User: A tryptophan on one of the target's strands offers a binder its broad, flat ring. What surrounds it in this DUF6318 domain-containing protein from Actinomyces?

Target: MDEESARGATGSVQYFLELYRYAYMTGDTTELAAMSEDGCVFCNSVVDRVNQLHKDGGWAQKWDQTVTNVRYYDKLEGYDYSRIEATIDYGEMTSYSGGTWKATTVPPTEGQKIRFAIRYTNGRWMIREGEVLS

Starting minibinder: NDFRRLAREILDVFDEVRRRDPRAKAADYLEALERFIERKEGEEREAAEALLRQLKDLSEDEFFAFYRNLRRNRPNLEAN

Predicted complex (target, then binder):
């Protein structure tokens, strides 16, 4: 969503979460990185993990994920970014390590909360940072 | 236990499909992978079947993103 509004920001975070899963499935981090600010530690960590997984032929199974709640917080005085808290249910996640194709399975997680710092820049929302709260 | 060789063989199967028909659909690649798997046994067959199940769940665009990335990483699959 390219609107400078709470709806546009919410859509952008949901799209980021779709790109997160897409990157793990395919190894293609291009679109995820394109909506991430250079200083986003969370985003860079994801890119690095995906690249590490895929460089030797590893891959991740598509997992179930559902955004069950999203709350938008407008910019605070003196700050140039907004915040979104997303609540997400994740199904079982299985990945196959590079080189060995050993399966590693993470059990389902319900109600995981992630806070995103986002800002509208040049006609679109950019992820400034992400933080797993629970 | 070193499945880098298996991944290289699968990439070779895909590259042959692409070479014969640059406009081949993901389904054509998956058909070729199925035939490759028929010639495998044991752990290699099991691993290749796991990958096939994943690739069958991908959209056309997702499959080709996976394939391009595997091609890009080919040098790492040839390591000792």
């Amino acid at each position: 969503m390219d609107e400078e509004s709470a709806r546009g920001a919410t859509g952008s975070v949901q799209y980021f979460l779709e790109l997160y899963r897409y990157a793990y499935m395919t190894g293609d981090t291009t679109e995820l990185a394109a909506m991430s600010e250079d200083g986003c530690v969370f985003c860079n960590s994801v890119v690095d993990r995906v690249n590490q997984l895929h460089k030797d032929g590893g891959w991740a199974q598509k997992w179930d994920q559902t955004v069950t709640n999203v709350r938008y917080y407008d910019k605070l005085e003196g700050y140039d970014y907004s915040r979104i808290e997303a609540t997400i249910d994740y199904g079982e996640m299985t990945s196959y390590s590079g080189g060995t194709w050993k399966a590693t399975t993470v059990p389902p997680t319900e109600g995981q909360k992630i806070r995103f710092a986002i800002r509208y820049t040049n006609g679109r929302w950019m992820i400034r940072e992400g933080e797993v709260l629970s | 236990n070193d499945f880098r060789r298996l991944a290289r063989e699968i990439l070779d199967v895909f590259d042959e499909v692409r070479r014969r028909d640059p406009r081949a659909k993901a389904a054509d690649y998956l058909e070729a992978l199925e035939r490759f798997i028929e010639r495998k046994e044991g752990e290699e067959r099991e691993a290749a079947e796991a990958l096939l199940r994943q690739l069958k769940d991908l959209s056309e665009d997702e499959f080709f993103a996976f394939y391009r990335n595997l091609r890009r990483n080919r040098p790492n699959l040839e390591a000792n």

Advisor: That is Trp101, and the site also includes the target's Trp59 and Tyr96, plus Tyr22, Met25, Thr26, His54 and Lys55 in helices. The binder's N-terminal end and first helix meet Trp101, its third helix lies across both tryptophans, and its fourth runs past those helical residues. All structures and binding effects here are computed, not measured. Each variant is compared with the incumbent, the best design so far.

User: Could N1W/R4L/N76G cost the binder some of its grip?

Advisor: Yes, the predicted grip loosens sharply. The binder's Arg4 forms a salt bridge with the target's Asp56 and a backbone hydrogen bond with its Gly99; leucine keeps neither. Binder Asn76 hydrogen-bonds to the backbone of target Lys55, whereas glycine makes no lasting contact, and neither does the new Trp1. The lost polar links may be responsible, but no swap is isolated.

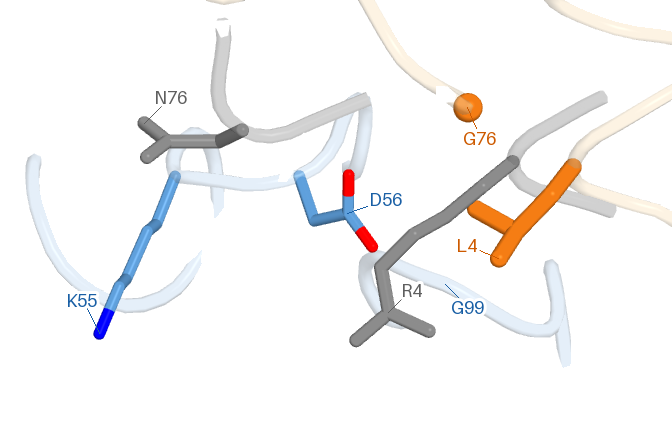
R4L and N76G near the target's Lys55, Asp56 and Gly99, with old side chains gray, new ones orange and target residues blue. Here and below, any dashes link polar atoms that lie close in one sampled model; only those that persist from model to model count as bonds in the text.

User: Is I10W tolerated without loss of affinity?

Advisor: No, predicted affinity falls steeply. Ile10, in the binder's first helix, rests against the target's Trp101. With tryptophan there, no reliable binding arrangement emerges, perhaps because the larger ring cannot fit.

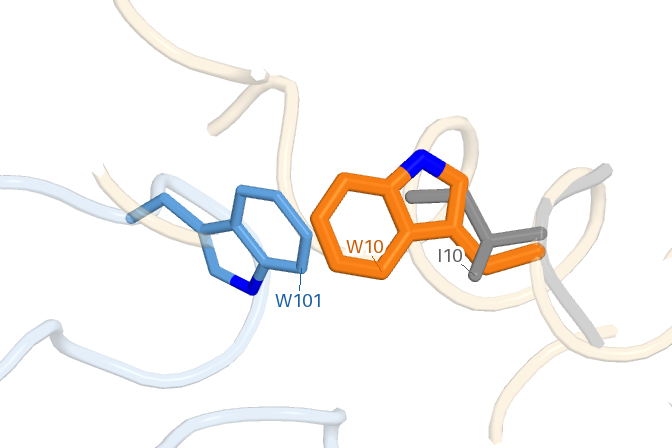
I10W laid onto the earlier pose, beside the target's Trp101.

User: Would N1L/N73D/N76A outcompete the incumbent?

Advisor: No, it is predicted to lose badly, and its placement is uncertain. The binder's Asn73 and Asn76 hydrogen-bond to the backbone of the target's His54 and Lys55, while its Asn1 only grazes the target. Aspartate and alanine lack asparagine's hydrogen-donating amide, a plausible but unseparated cause.

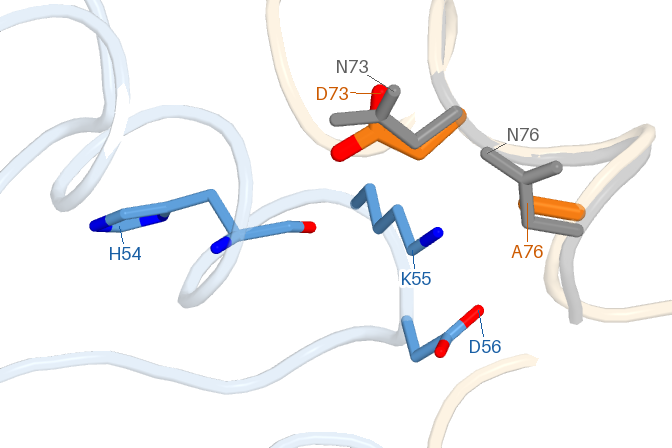
N73D and N76A laid onto the earlier pose, near the target's His54, Lys55 and Asp56.

User: Is D2S/L51I/Q54Y harmful or helpful to the complex?

Advisor: Very harmful, by prediction. In the binder's third helix, Leu51 touches both target tryptophans, but isoleucine reaches only Trp59. Tyrosine trades binder Gln54's hydrogen bonds to the target backbone at Ala60 and Lys62 for one at Met25. The new Ser2 finds no stable partner. Binder Phe3 and Asn76 also lose hydrogen bonds, so the disturbance seems widespread.

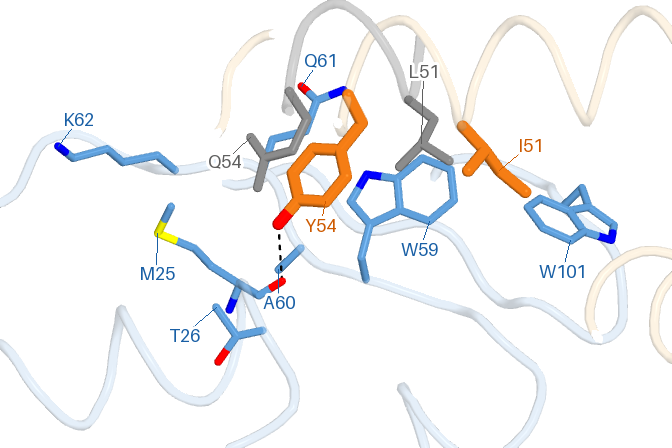
Q54Y and L51I among the target's Met25, Trp59, Ala60, Lys62 and Trp101.

User: Is F66N worth pursuing for binding?

Advisor: No, it is expected to bind worse. Phe66, in the binder's fourth helix, lies against the target's Thr26 and Trp59. Asparagine gives that up for a hydrogen bond to the backbone of target Met25, apparently a poor substitute for nonpolar cover.

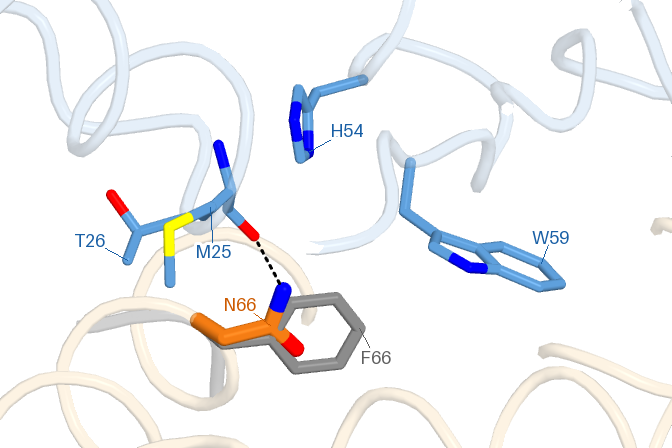
F66N with the target's Met25, Thr26, His54 and Trp59.

User: Could D28E/L58F weaken the binder's hold?

Advisor: No, the predicted hold tightens, and this variant becomes the incumbent. The binder's loop residue Leu58 merely brushes the target's Met25, while phenylalanine settles against it. Binder position 28 stays clear of the target either way, and binder Asn76 loses its hydrogen bond. A ring against methionine's nonpolar side chain is the likelier benefit, though the swaps come together.

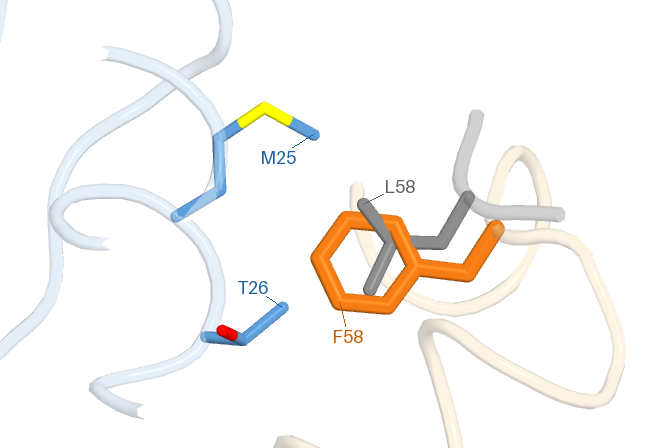
L58F beside the target's Met25 and Thr26.

User: Is L51E/F58L tolerated?

Advisor: No, much of the predicted affinity is lost, and no dependable pose emerges. Binder position 58 gives up its ring beside target Met25, and a charge replaces the binder leucine touching the target's Trp59 and Trp101. Burying a carboxylate is costly, and the starting design docks with Leu58, so suspicion falls mainly on L51E.

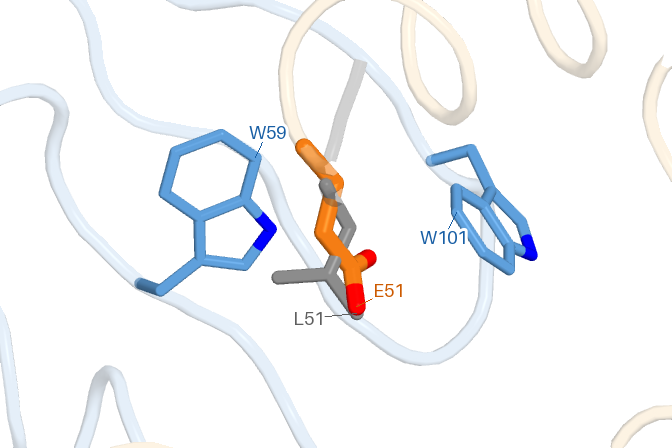
L51E with the target's Trp59 and Trp101.

User: Would A65H/N73S beat the incumbent?

Advisor: No, it is predicted to fall far behind. The binder's Ala65 nestles against target Thr26; histidine instead hydrogen-bonds to the target's Tyr22 and Asp28. Serine at binder position 73 still touches target Lys55 but loses the bond to the backbone of target His54. Binder Ala47 and Leu51 also leave the target's Trp101. The new bonds apparently cannot offset these losses.

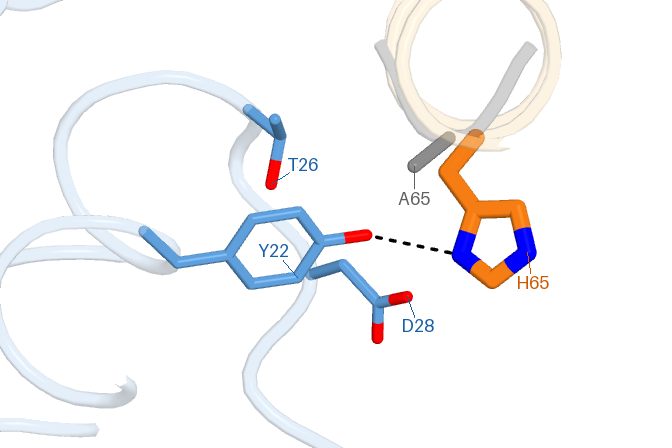
A65H near the target's Tyr22, Thr26 and Asp28.

User: Does D2E harm or help the complex?

Advisor: It is predicted to help, and joins D28E/L58F in the incumbent. The binder's Asp2 only skims target Gly99, whereas glutamate, one carbon longer, reaches target Trp101. Binder Phe3 gives up its bond to Gly99 and meets the target's Trp59 and Tyr96, while binder Glu43 replaces Ala47 against Trp101. The gain may reflect this whole rearrangement.

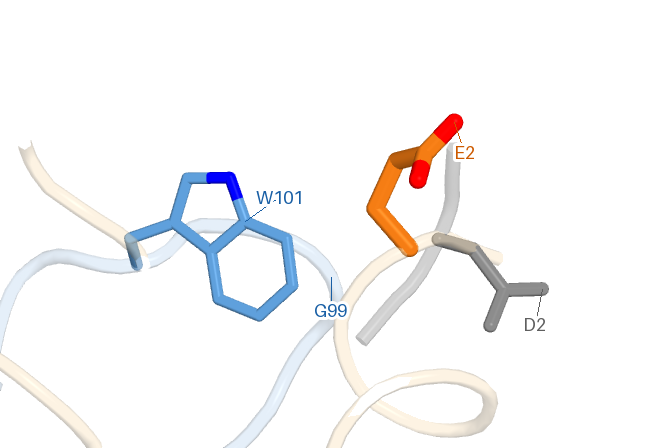
D2E with the target's Gly99 and Trp101.

User: Is N1V/L51Y worth pursuing?

Advisor: No, predicted binding is far worse. Valine loses binder Asn1's faint touch on target Gly99. Tyrosine at binder position 51 meets target Trp59 as leucine does, but binder Leu6 and Glu43 come away from target Trp101, and binder Arg4 stops resting against target Asp56. The bulkier ring may be wedging the surfaces apart.

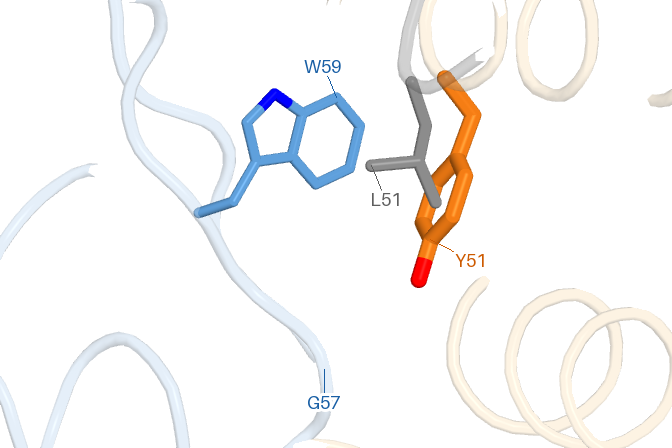
L51Y beside the target's Gly57 and Trp59.

User: Could N1Q/E2D/Q54A cost the binder some grip?

Advisor: No, the predicted grip tightens, making this the incumbent, with Asp2 restored. Binder positions 1 and 2 now only graze the target. Alanine drops binder Gln54's bonds to the target backbone at Ala60 and Lys62, but sits against the target's Trp59 and Gln61. Binder Glu62 gains contact with target Met25 and a salt bridge with target Lys62, while binder Ala65 reaches target Tyr22. Binder Arg4 loses its salt bridge. The smaller residue may allow closer seating, though it cannot take sole credit.

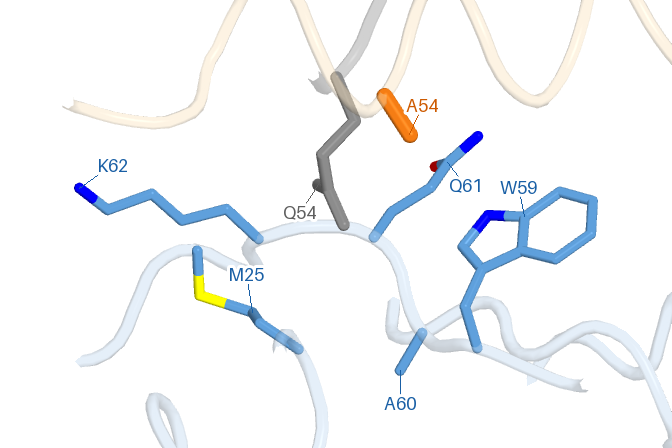
Q54A among the target's Met25, Trp59, Ala60, Gln61 and Lys62.

User: Is A50F tolerated without loss of affinity?

Advisor: Yes, with predicted affinity about unchanged, so the incumbent stays. Ala50, in the binder's third helix, touches the target's Tyr96, and phenylalanine adds the target's Trp59. There seems to be room for a ring, but no reward.

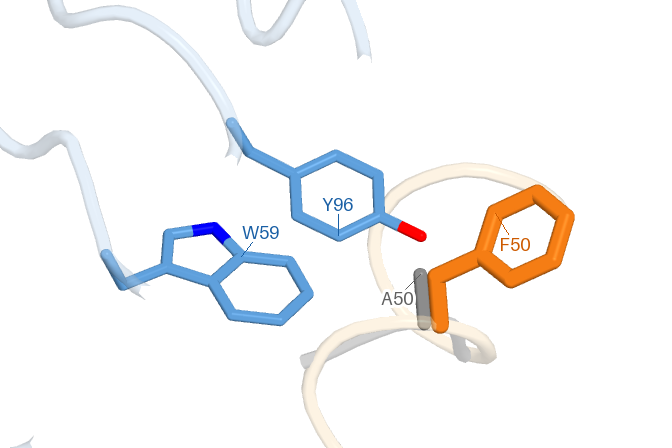
A50F with the target's Trp59 and Tyr96.

User: Would Q1L outcompete the incumbent?

Advisor: Plausibly not; the predictions are evenly matched, and Gln1 stays. Either residue at the binder's tip only brushes the target's Gly99 and Thr100, which probably explains the indifference.

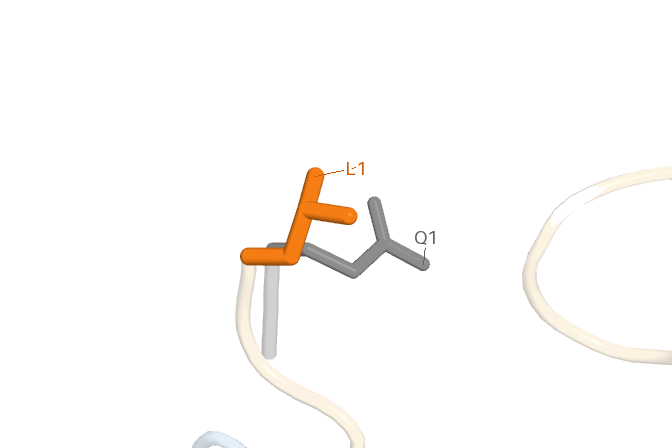
Q1L, with no target residue close enough to be drawn.

User: Is F58Y harmful or helpful?

Advisor: Neither; it is predicted to be roughly neutral, and the binder keeps Phe58. Tyrosine preserves the contact with target Met25 and adds hydrogen bonds to the target backbone at Met25 and Ala60. These may only repay the cost of taking its hydroxyl out of water.

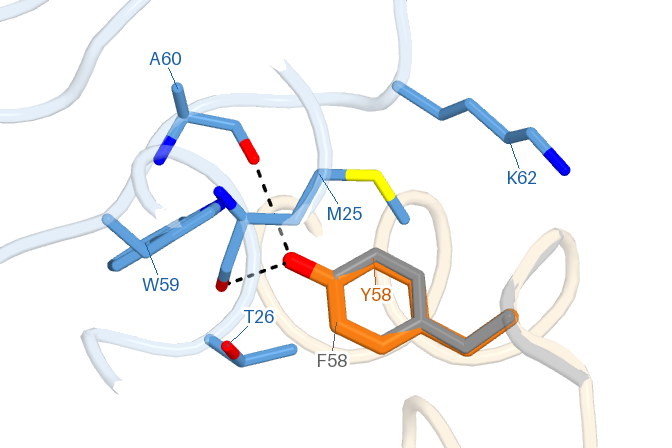
F58Y near the target's Met25, Thr26, Trp59, Ala60 and Lys62.

User: Is F58L/A65L worth pursuing for binding?

Advisor: No, it is expected to bind far worse, and the pose shifts. Binder position 58 moves from the target's Met25 to its Thr26. Leucine at binder position 65 loses alanine's contacts with the target's Tyr22 and Thr26, and binder Glu62 loses its salt bridge. Removing the ring while enlarging a snug residue may unseat this region.

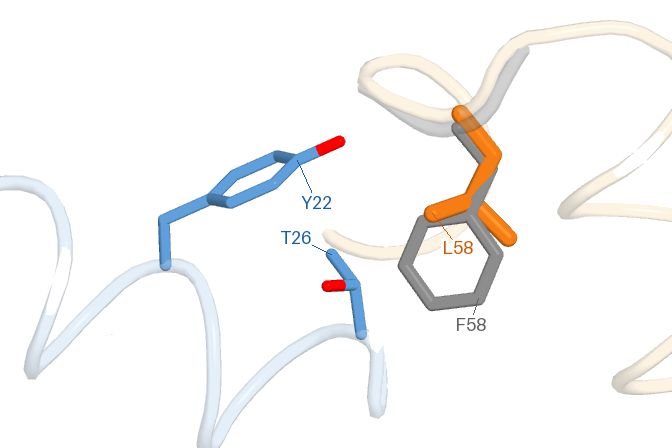
F58L near the target's Tyr22 and Thr26, with the old binder laid onto the new pose.

User: Could R4N/L6I/F66I loosen the binder's hold?

Advisor: Yes, the predicted hold weakens. Binder position 4 remains marginal, position 6 still meets target Trp101, and isoleucine at 66 keeps target Thr26 while adding Trp59. The contacts do not explain the loss.

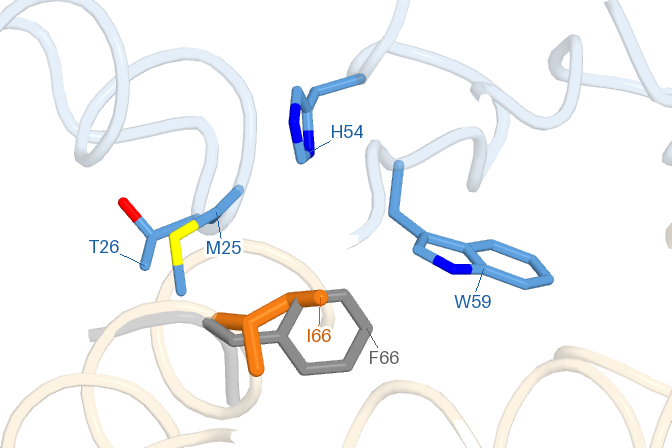
F66I with the target's Met25, Thr26, His54 and Trp59.

User: Is A50M/N76W tolerated?

Advisor: No, predicted affinity drops. Methionine at binder position 50 adds target Trp59 to the existing Tyr96 contact. Tryptophan still touches target Lys55 but lacks the bond that binder Asn76 makes to its backbone in the incumbent. Since position 50 accepts phenylalanine, N76W is the likelier cause.

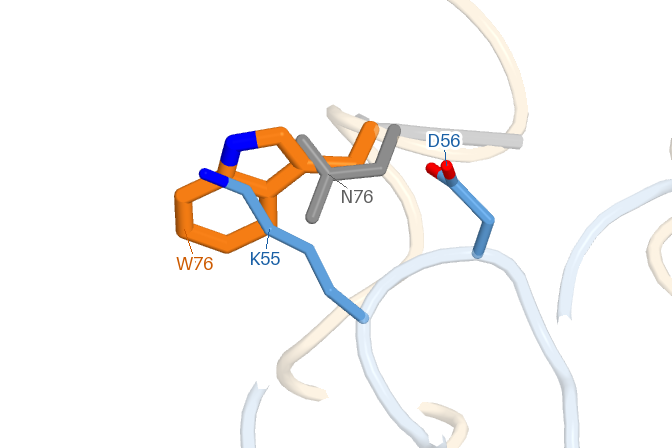
N76W beside the target's Lys55 and Asp56.

User: Would F3Y/A65L outcompete the incumbent?

Advisor: No, it is predicted to lose. Tyrosine keeps binder Phe3's backbone bond to target Gly99 and its contact with target Trp101, adding Thr100. Leucine at binder position 65 touches the target's Tyr22 and Thr26, as alanine does. These contacts offer no explanation, though both variants containing A65L fare worse.

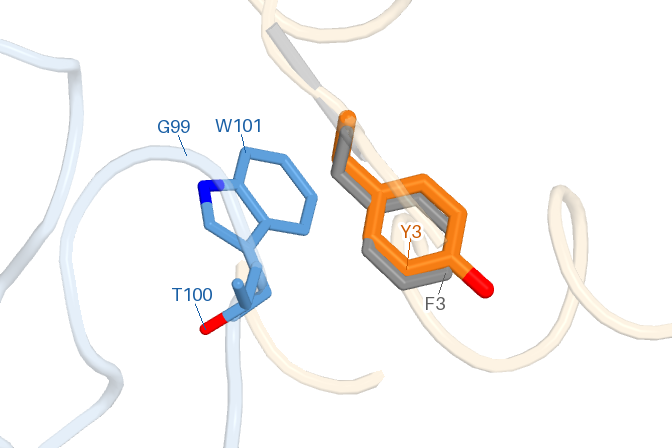
F3Y with the target's Gly99, Thr100 and Trp101.

User: Which design comes out best?

Advisor: The one carrying N1Q/D28E/Q54A/L58F. It is predicted to bind far better than the start, with a confidently modelled interface.

Final minibinder: QDFRRLAREILDVFDEVRRRDPRAKAAEYLEALERFIERKEGEEREAAEALLRALKDFSEDEFFAFYRNLRRNRPNLEAN

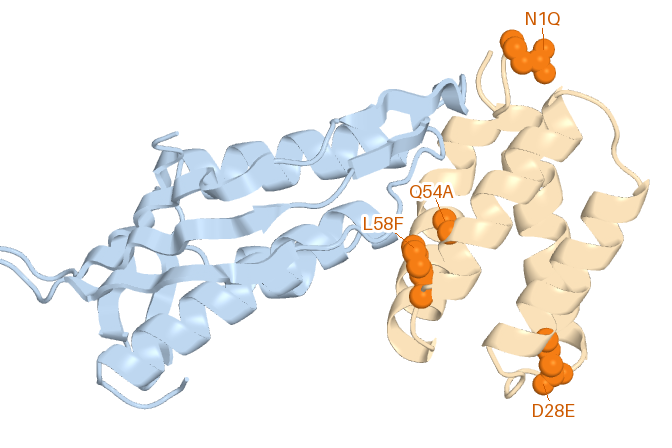
The final complex, with the target pale blue, the binder pale orange and side chains that differ from the start as orange spheres.

User: So what does this target want from a binder?

Advisor: The predictions favor closely fitted nonpolar cover for its aromatic rings. The binder's Phe3, Leu6 and Ala47 meet target Trp101, its Leu51 and Ala54 meet target Trp59, and its Ala50 meets target Tyr96. Around the target's Tyr22, Met25 and Thr26, they favor an aromatic ring at binder position 58, a small residue at 65 and phenylalanine at 66.

Polar links complete the modelled interface: binder Glu62 pairs with target Lys62, binder Arg68 with target Asp28, and the amides of binder Asn73 and Asn76 bond to the target backbone at His54 and Lys55. Binder positions 1 and 50 appear to have some latitude.

The predictions disfavor tryptophan at binder position 10 and asparagine at 66. Less certainly, because those swaps come in combinations, they argue against replacing Leu51, putting tyrosine at 54, enlarging Ala65 or removing the amides at 73 and 76.